Client: The target is an Ig-like domain-containing protein from Araneoidea.

Target sequence: MKTVQFECEAKGSRPPAIISWRKGSYKLKNAETRVSAQGNVTTSTLTITATSDDNGKFLYCQADNPAIPGSAIEDGWKLDVHCR

Starting nanobody: QVQLQESGGGLVMTGGSLRLSCAVSGRSIDDYNFAWFRQAPGKEREFVSGMRASGSMRYSADSVKDRFTISRDKTKNTVYLQMNSLKPEDTAVYYCAAISDKTGTASIYADKFDYWGQGTQVTVSS

This is the structural model for those sequences.
Amino acid sequence: MKTVQFECEAKGSRPPAIISWRKGSYKLKNAETRVSAQGNVTTSTLTITATSDDNGKFLYCQADNPAIPGSAIEDGWKLDVHCR
Amino acid sequence: QVQLQESGGGLVMTGGSLRLSCAVSGRSIDDYNFAWFRQAPGKEREFVSGMRASGSMRYSADSVKDRFTISRDKTKNTVYLQMNSLKPEDTAVYYCAAISDKTGTASIYADKFDYWGQGTQVTVSS
Repeated sequence: MKTVQFECEAKGSRPPAIISWRKGSYKLKNAETRVSAQGNVTTSTLTITATSDDNGKFLYCQADNPAIPGSAIEDGWKLDVHCR
Repeated sequence: QVQLQESGGGLVMTGGSLRLSCAVSGRSIDDYNFAWFRQAPGKEREFVSGMRASGSMRYSADSVKDRFTISRDKTKNTVYLQMNSLKPEDTAVYYCAAISDKTGTASIYADKFDYWGQGTQVTVSS
């Protein structure tokens, strides 16, 4: 069982992007968010304690410009958790 | 093919800072996911921090949270590890590792990375 901090960065959004996280189909709620001084870079940080149930699930971050409906883009990684 | 060379290690006092560099030759850093690992005497290599080739996602071991930051500079084709608030338990040989970005997988396991540098020693004294 390993605890890992993930960060997702969205650049170029004005107003600042809203970043949300999903593991498989489940929305995660425990992320912290920082916005750059110029308001154009948003960074969200999420800490996960990975278990064997997470192996093969995708962790997604979604960045959304709140002024533009339908503007969301996603990036995701497949989790590699070695356990029996 | 791709070659990795670490530099920037050395002796530093507790609370100090170092920046490690991983110079990448033979291929562009845009094609690879990178990670830093470290190995203290008598221990297995352990994951420190990694980043996706896209630059949008990074991940780190909880033990270095808020102290170490992985980054890259495409114009220098170089990956960095900024290490702040160093502690004696950070003493280790630090390795840069890479794997093709085509896997799309976040791994903390050394055996999942195909390319390795030779390592640079970091020693943190009290």

Consultant: All structures and binding effects discussed here are inferred by computation, not measured.

Client: Numbering each chain sequentially, the first candidate has D111E in the binder's CDR3. What happens?

Consultant: The modelled interaction is about as strong as before. D111 has no lasting contact with the target, while the longer glutamate reaches the target's R84 and forms a salt bridge. That pairing brings no clear gain, so the starting design remains the reference, our best so far.

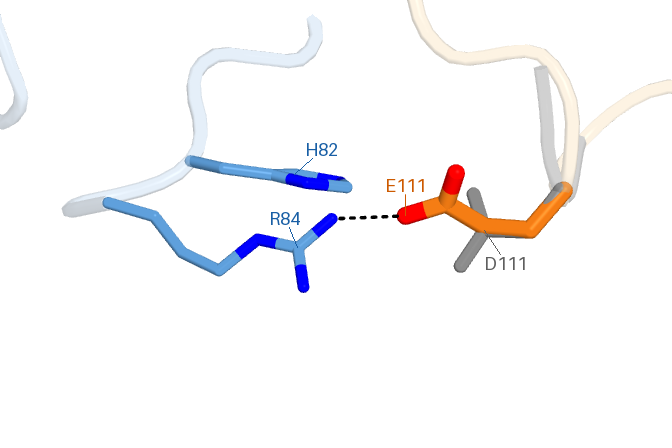
D111E near the target's H82 and R84, with the old side chain in gray, the new one in orange and target residues in blue. These views use one predicted model apiece and draw its polar contacts as dashes; some don't hold up in repeat predictions, and the text doesn't count them.

Client: What about Y59R, in CDR2?

Consultant: The modelled interaction gets weaker. The binder's Y59 rests against the target's V4, F6 and W77, a nonpolar patch well suited to an aromatic ring. With arginine, the complex has no reliably predicted arrangement, so I can't describe new contacts. A flexible, charged side chain probably covers that patch poorly, and Y59 stays.

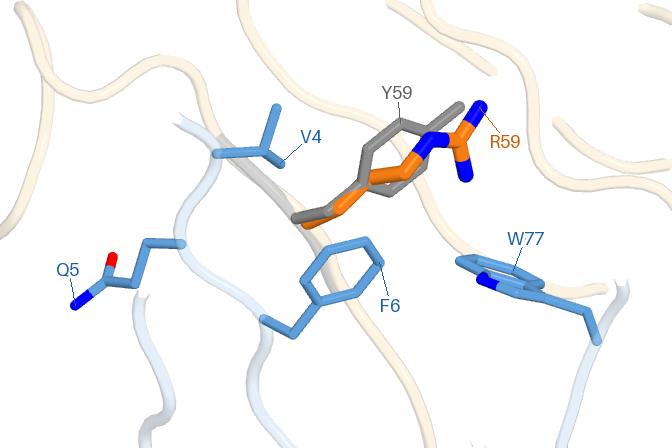
Y59R with the target's V4, Q5, F6 and W77.

Client: And its neighbor, with R58F?

Consultant: This leaves the modelled interaction essentially unchanged. Phenylalanine gives up arginine's salt bridge with the target's E7, but still lies against that residue and keeps the hydrogen bond between their backbones. Those shared contacts may matter more than the charge. The reference keeps R58.

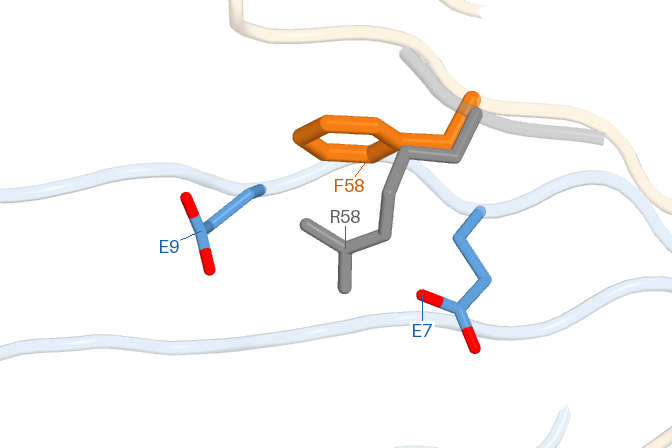
R58F beside the target's E7 and E9.

Client: How does S56R, also in CDR2, fare?

Consultant: It strengthens the modelled interaction. Both serine and arginine form a backbone hydrogen bond with the target's E9. The difference lies at the target's D75, where serine's hydrogen bond gives way to a salt bridge. A long, positive side chain plausibly suits this acidic part of the surface, and the candidate becomes the reference.

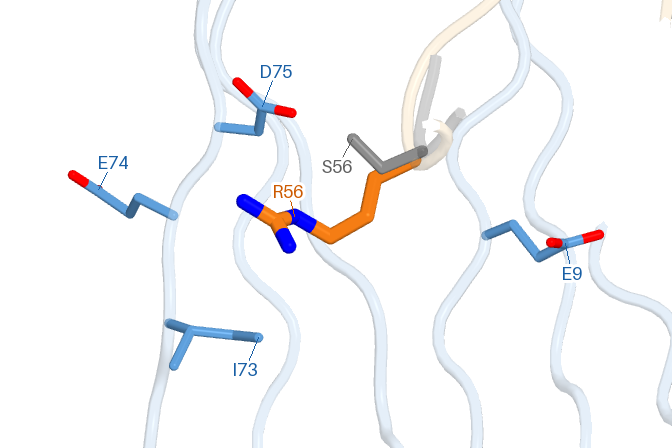
S56R with the target's E9, I73, E74 and D75.

Client: With R56 in place, what does G104L do in CDR3?

Consultant: The modelled interaction holds level. Position 104 bonds to the backbone of the target's K78 through its own backbone, which leucine does as well as glycine. Elsewhere, the binder's M57 comes into contact with the target's W77, but the added bulk offers no clear benefit and isn't carried forward.

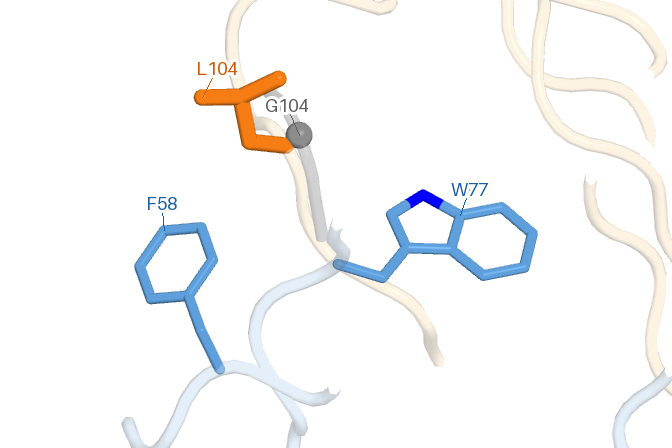
G104L near the target's F58 and W77.

Client: Next door there is T103S.

Consultant: There is no appreciable change in the modelled interaction. Neither threonine nor serine keeps up a contact with the target, so removing a methyl group here has little to act on. T103 stays.

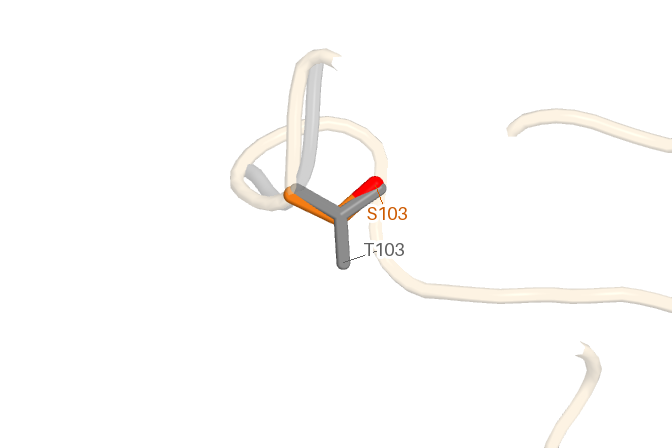
T103S, with no target residue near enough to show.

Client: What about removing a charge from CDR1 with D30S?

Consultant: The modelled interaction stays much the same. Position 30 makes no sustained contact with the target as either aspartate or serine. The binder's M57 again touches the target's W77, without an overall gain, and the reference is unchanged.

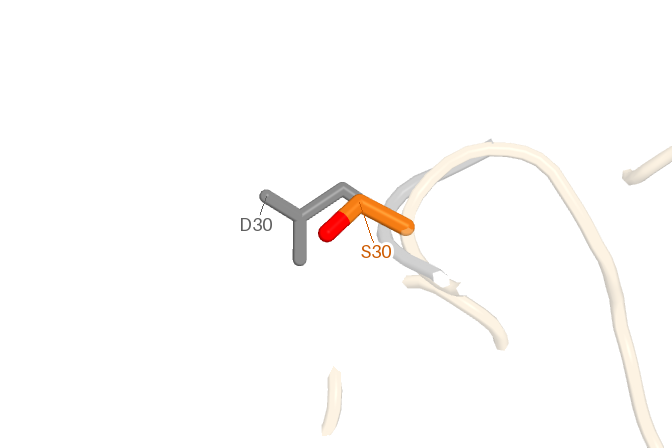
D30S, with no target residue within drawing range.

Client: Back in CDR3, what comes of T105I?

Consultant: The modelled interaction gets neither stronger nor weaker. Isoleucine leans on the target's D80 just as threonine does, and the binder's K112 also settles against D80. Both side chains branch close to the backbone, so shape may count for more than the hydroxyl. We keep T105.

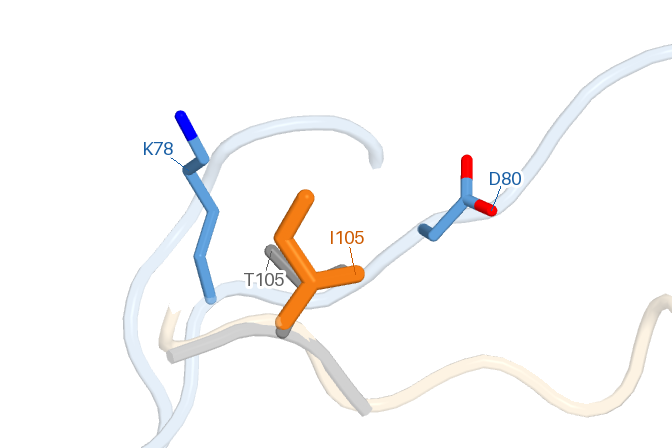
T105I beside the target's K78 and D80.

Client: How does R52F in CDR2 compare?

Consultant: The modelled interaction comes out about even. R52 forms a salt bridge with the target's D75, hydrogen bonds to the G76 backbone and lies against W77. Phenylalanine keeps only the W77 contact. The binder's M57 also loses touch with the target's C61 and D75, as does its Y59 with W77.

At the other end of the interface, the binder's Y109 meets the target's R84 and D111 forms a salt bridge with it, though K112 brings a like charge close by. Gains and losses may cancel, and the substitution isn't kept.

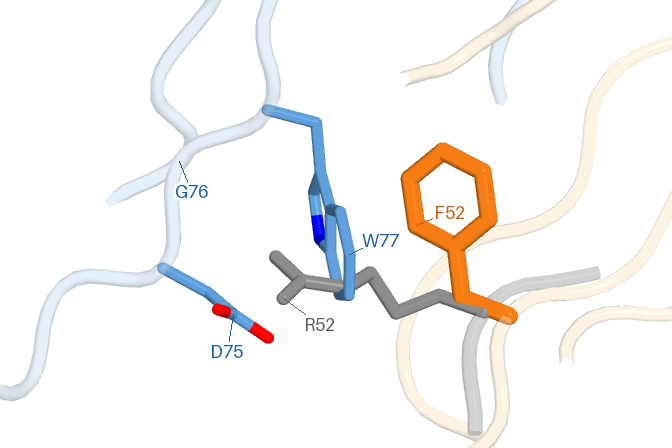
R52F with the target's D75, G76 and W77.

Client: And reversing a CDR3 charge with K112D?

Consultant: That weakens the modelled interaction. In the reference, K112 forms a salt bridge with the target's D80, whereas aspartate puts one negative charge near another. The binder's S107 and Y109 lose their contacts with D80 too, including S107's hydrogen bond. Repulsion likely unsettles this stretch of the loop, so K112 stays.

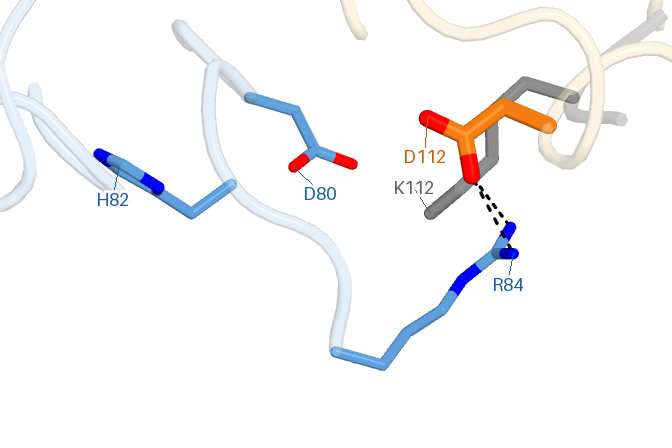
K112D near the target's D80, H82 and R84.

Client: What does an acidic residue do at position 59, with Y59E?

Consultant: The modelled interaction gets much weaker. Tyrosine's ring is no longer there to cover the target's V4, F6 and W77, and the prediction yields no trustworthy placement for the binder. Since arginine also does worse here, the likely problem is trading an aromatic ring for a charge of either sign against a nonpolar patch. Y59 is retained.

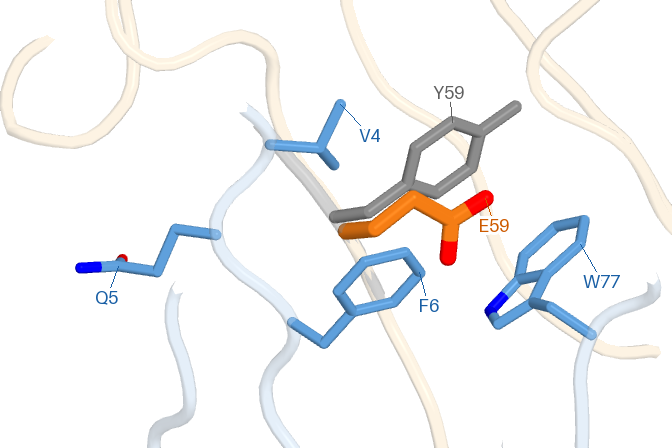
Y59E with the target's V4, Q5, F6 and W77.

Client: What about A106D in CDR3?

Consultant: It makes the modelled interaction weaker. A106 sits against the target's W77 while its backbone hydrogen bonds to those of K78 and D80. Aspartate still touches W77 but loses that backbone pairing, and the binder's G104 loses its bond to K78. Salt bridges from the binder's R56 to D75 and R58 to E9 also disappear.

New contacts, from the binder's R52 to the target's G76 and from I108 to V4, don't compensate. A larger, charged side chain probably fits badly where the backbones come so close, and alanine stays.

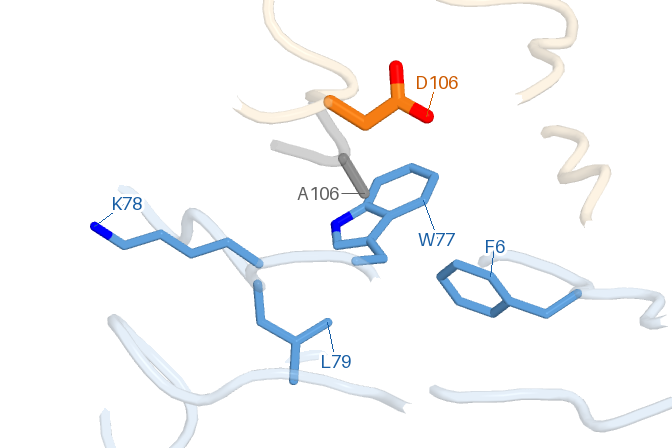
A106D among the target's F6, W77, K78 and L79.

Client: Does R58F behave differently now that the reference carries R56?

Consultant: No, the modelled interaction again holds steady. This time arginine's salt bridges to both E7 and E9 on the target are lost, while the backbone bond and close contact with E7 survive. The binder's M57 gains contact with W77, and its Y109 and D111 engage R84, which may offset the loss. R58 remains, though its charge looks dispensable in both settings.

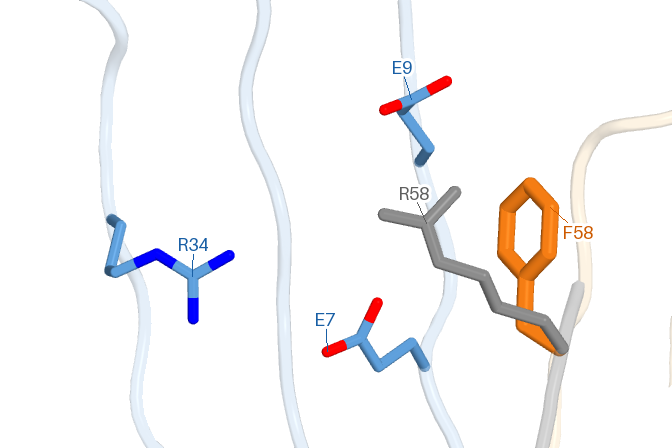
R58F with the target's E7, E9 and R34.

Client: What happens with R52K?

Consultant: The modelled interaction gets stronger. Lysine keeps the salt bridge with the target's D75 and the contact with W77. It gives up the hydrogen bond to G76 but now nestles against D75, and the binder's M57 reaches W77. Because phenylalanine is no worse than arginine here, charge alone can't explain the pattern. The slimmer lysine may simply fit better while preserving the ion pair. This is the new reference.

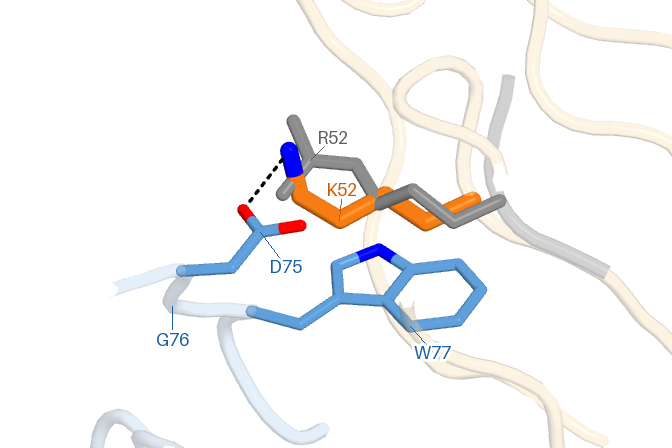
R52K beside the target's D75, G76 and W77.

Client: With R56 and K52 both present, what does Y109H do in CDR3?

Consultant: It gives a much stronger modelled interaction. Tyrosine lies against the target's D80 and H82 and hydrogen bonds to the H82 backbone. Histidine keeps that bond and the D80 contact, but rests against R84 instead of H82 and hydrogen bonds to R84 as well.

The neighboring I108 leaves the target's K2 for V81 and gains a backbone bond with D80, while the binder's D62 gains a hydrogen bond to T3. The smaller, polar ring plausibly lets the loop sit closer to the end of the target chain. The candidate becomes the reference.

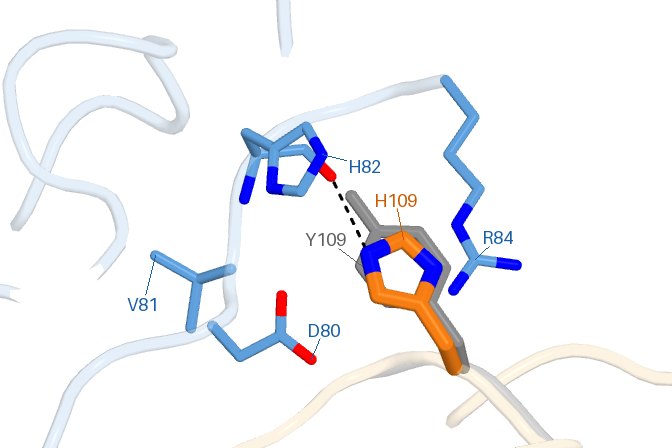
Y109H with the target's D80, V81, H82 and R84.

Client: And D111R on that reference?

Consultant: The modelled interaction becomes far weaker. D111 now forms a salt bridge with the target's R84, and arginine makes no lasting contact in its place. The binder's T105 loses its hold on W77 and K78, and M57 shifts from L59 to W21. New backbone bonds from the binder's D62 to T3 and G104 to K78 don't make up for it. With glutamate tolerated earlier, the likely cause is replacing an acid with a positive charge near R84. D111 stays.

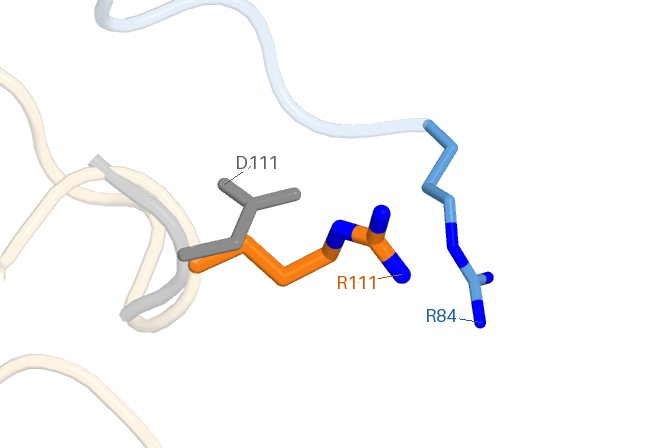
D111R near the target's R84.

Client: Which design is best overall?

Consultant: The one carrying S56R, R52K and Y109H. Its modelled interaction is much stronger than the starting design's, and its interface is predicted with confidence.

Final sequence: QVQLQESGGGLVMTGGSLRLSCAVSGRSIDDYNFAWFRQAPGKEREFVSGMKASGRMRYSADSVKDRFTISRDKTKNTVYLQMNSLKPEDTAVYYCAAISDKTGTASIHADKFDYWGQGTQVTVSS

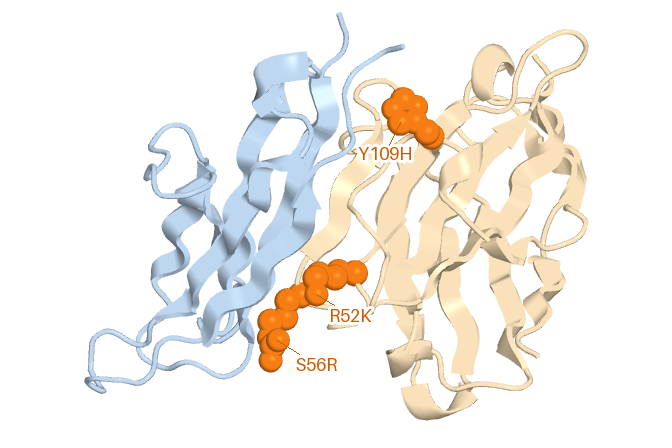
The final complex, with the target in pale blue, the binder in pale orange and the side chains that differ from the start as orange spheres.

Client: So what does this target want from a binder?

Consultant: The predictions favor backbone pairing along two stretches of the target. Binder positions 56, 58 and 60 bond to E9, E7 and Q5, while 106 and 108 bond to the K78 to D80 stretch. Between them, the aromatic Y59 and small A106 cover the nonpolar surface around the target's F6 and W77, with M57 alongside.

Near the target's D75, they favor lysine at 52 and arginine at 56, although in the final model K52 holds the salt bridge and R56 keeps only its backbone bond. Toward the target's C-terminus, they favor histidine at 109, an acid at 111 facing R84, and lysine at 112 facing D80.

Positions 30, 58, 103, 104 and 105 tolerate the substitutions tried, without predicted gain. The changes to avoid, on these predictions, are a charge replacing Y59, an acid at 106 or 112, and a positive side chain at 111.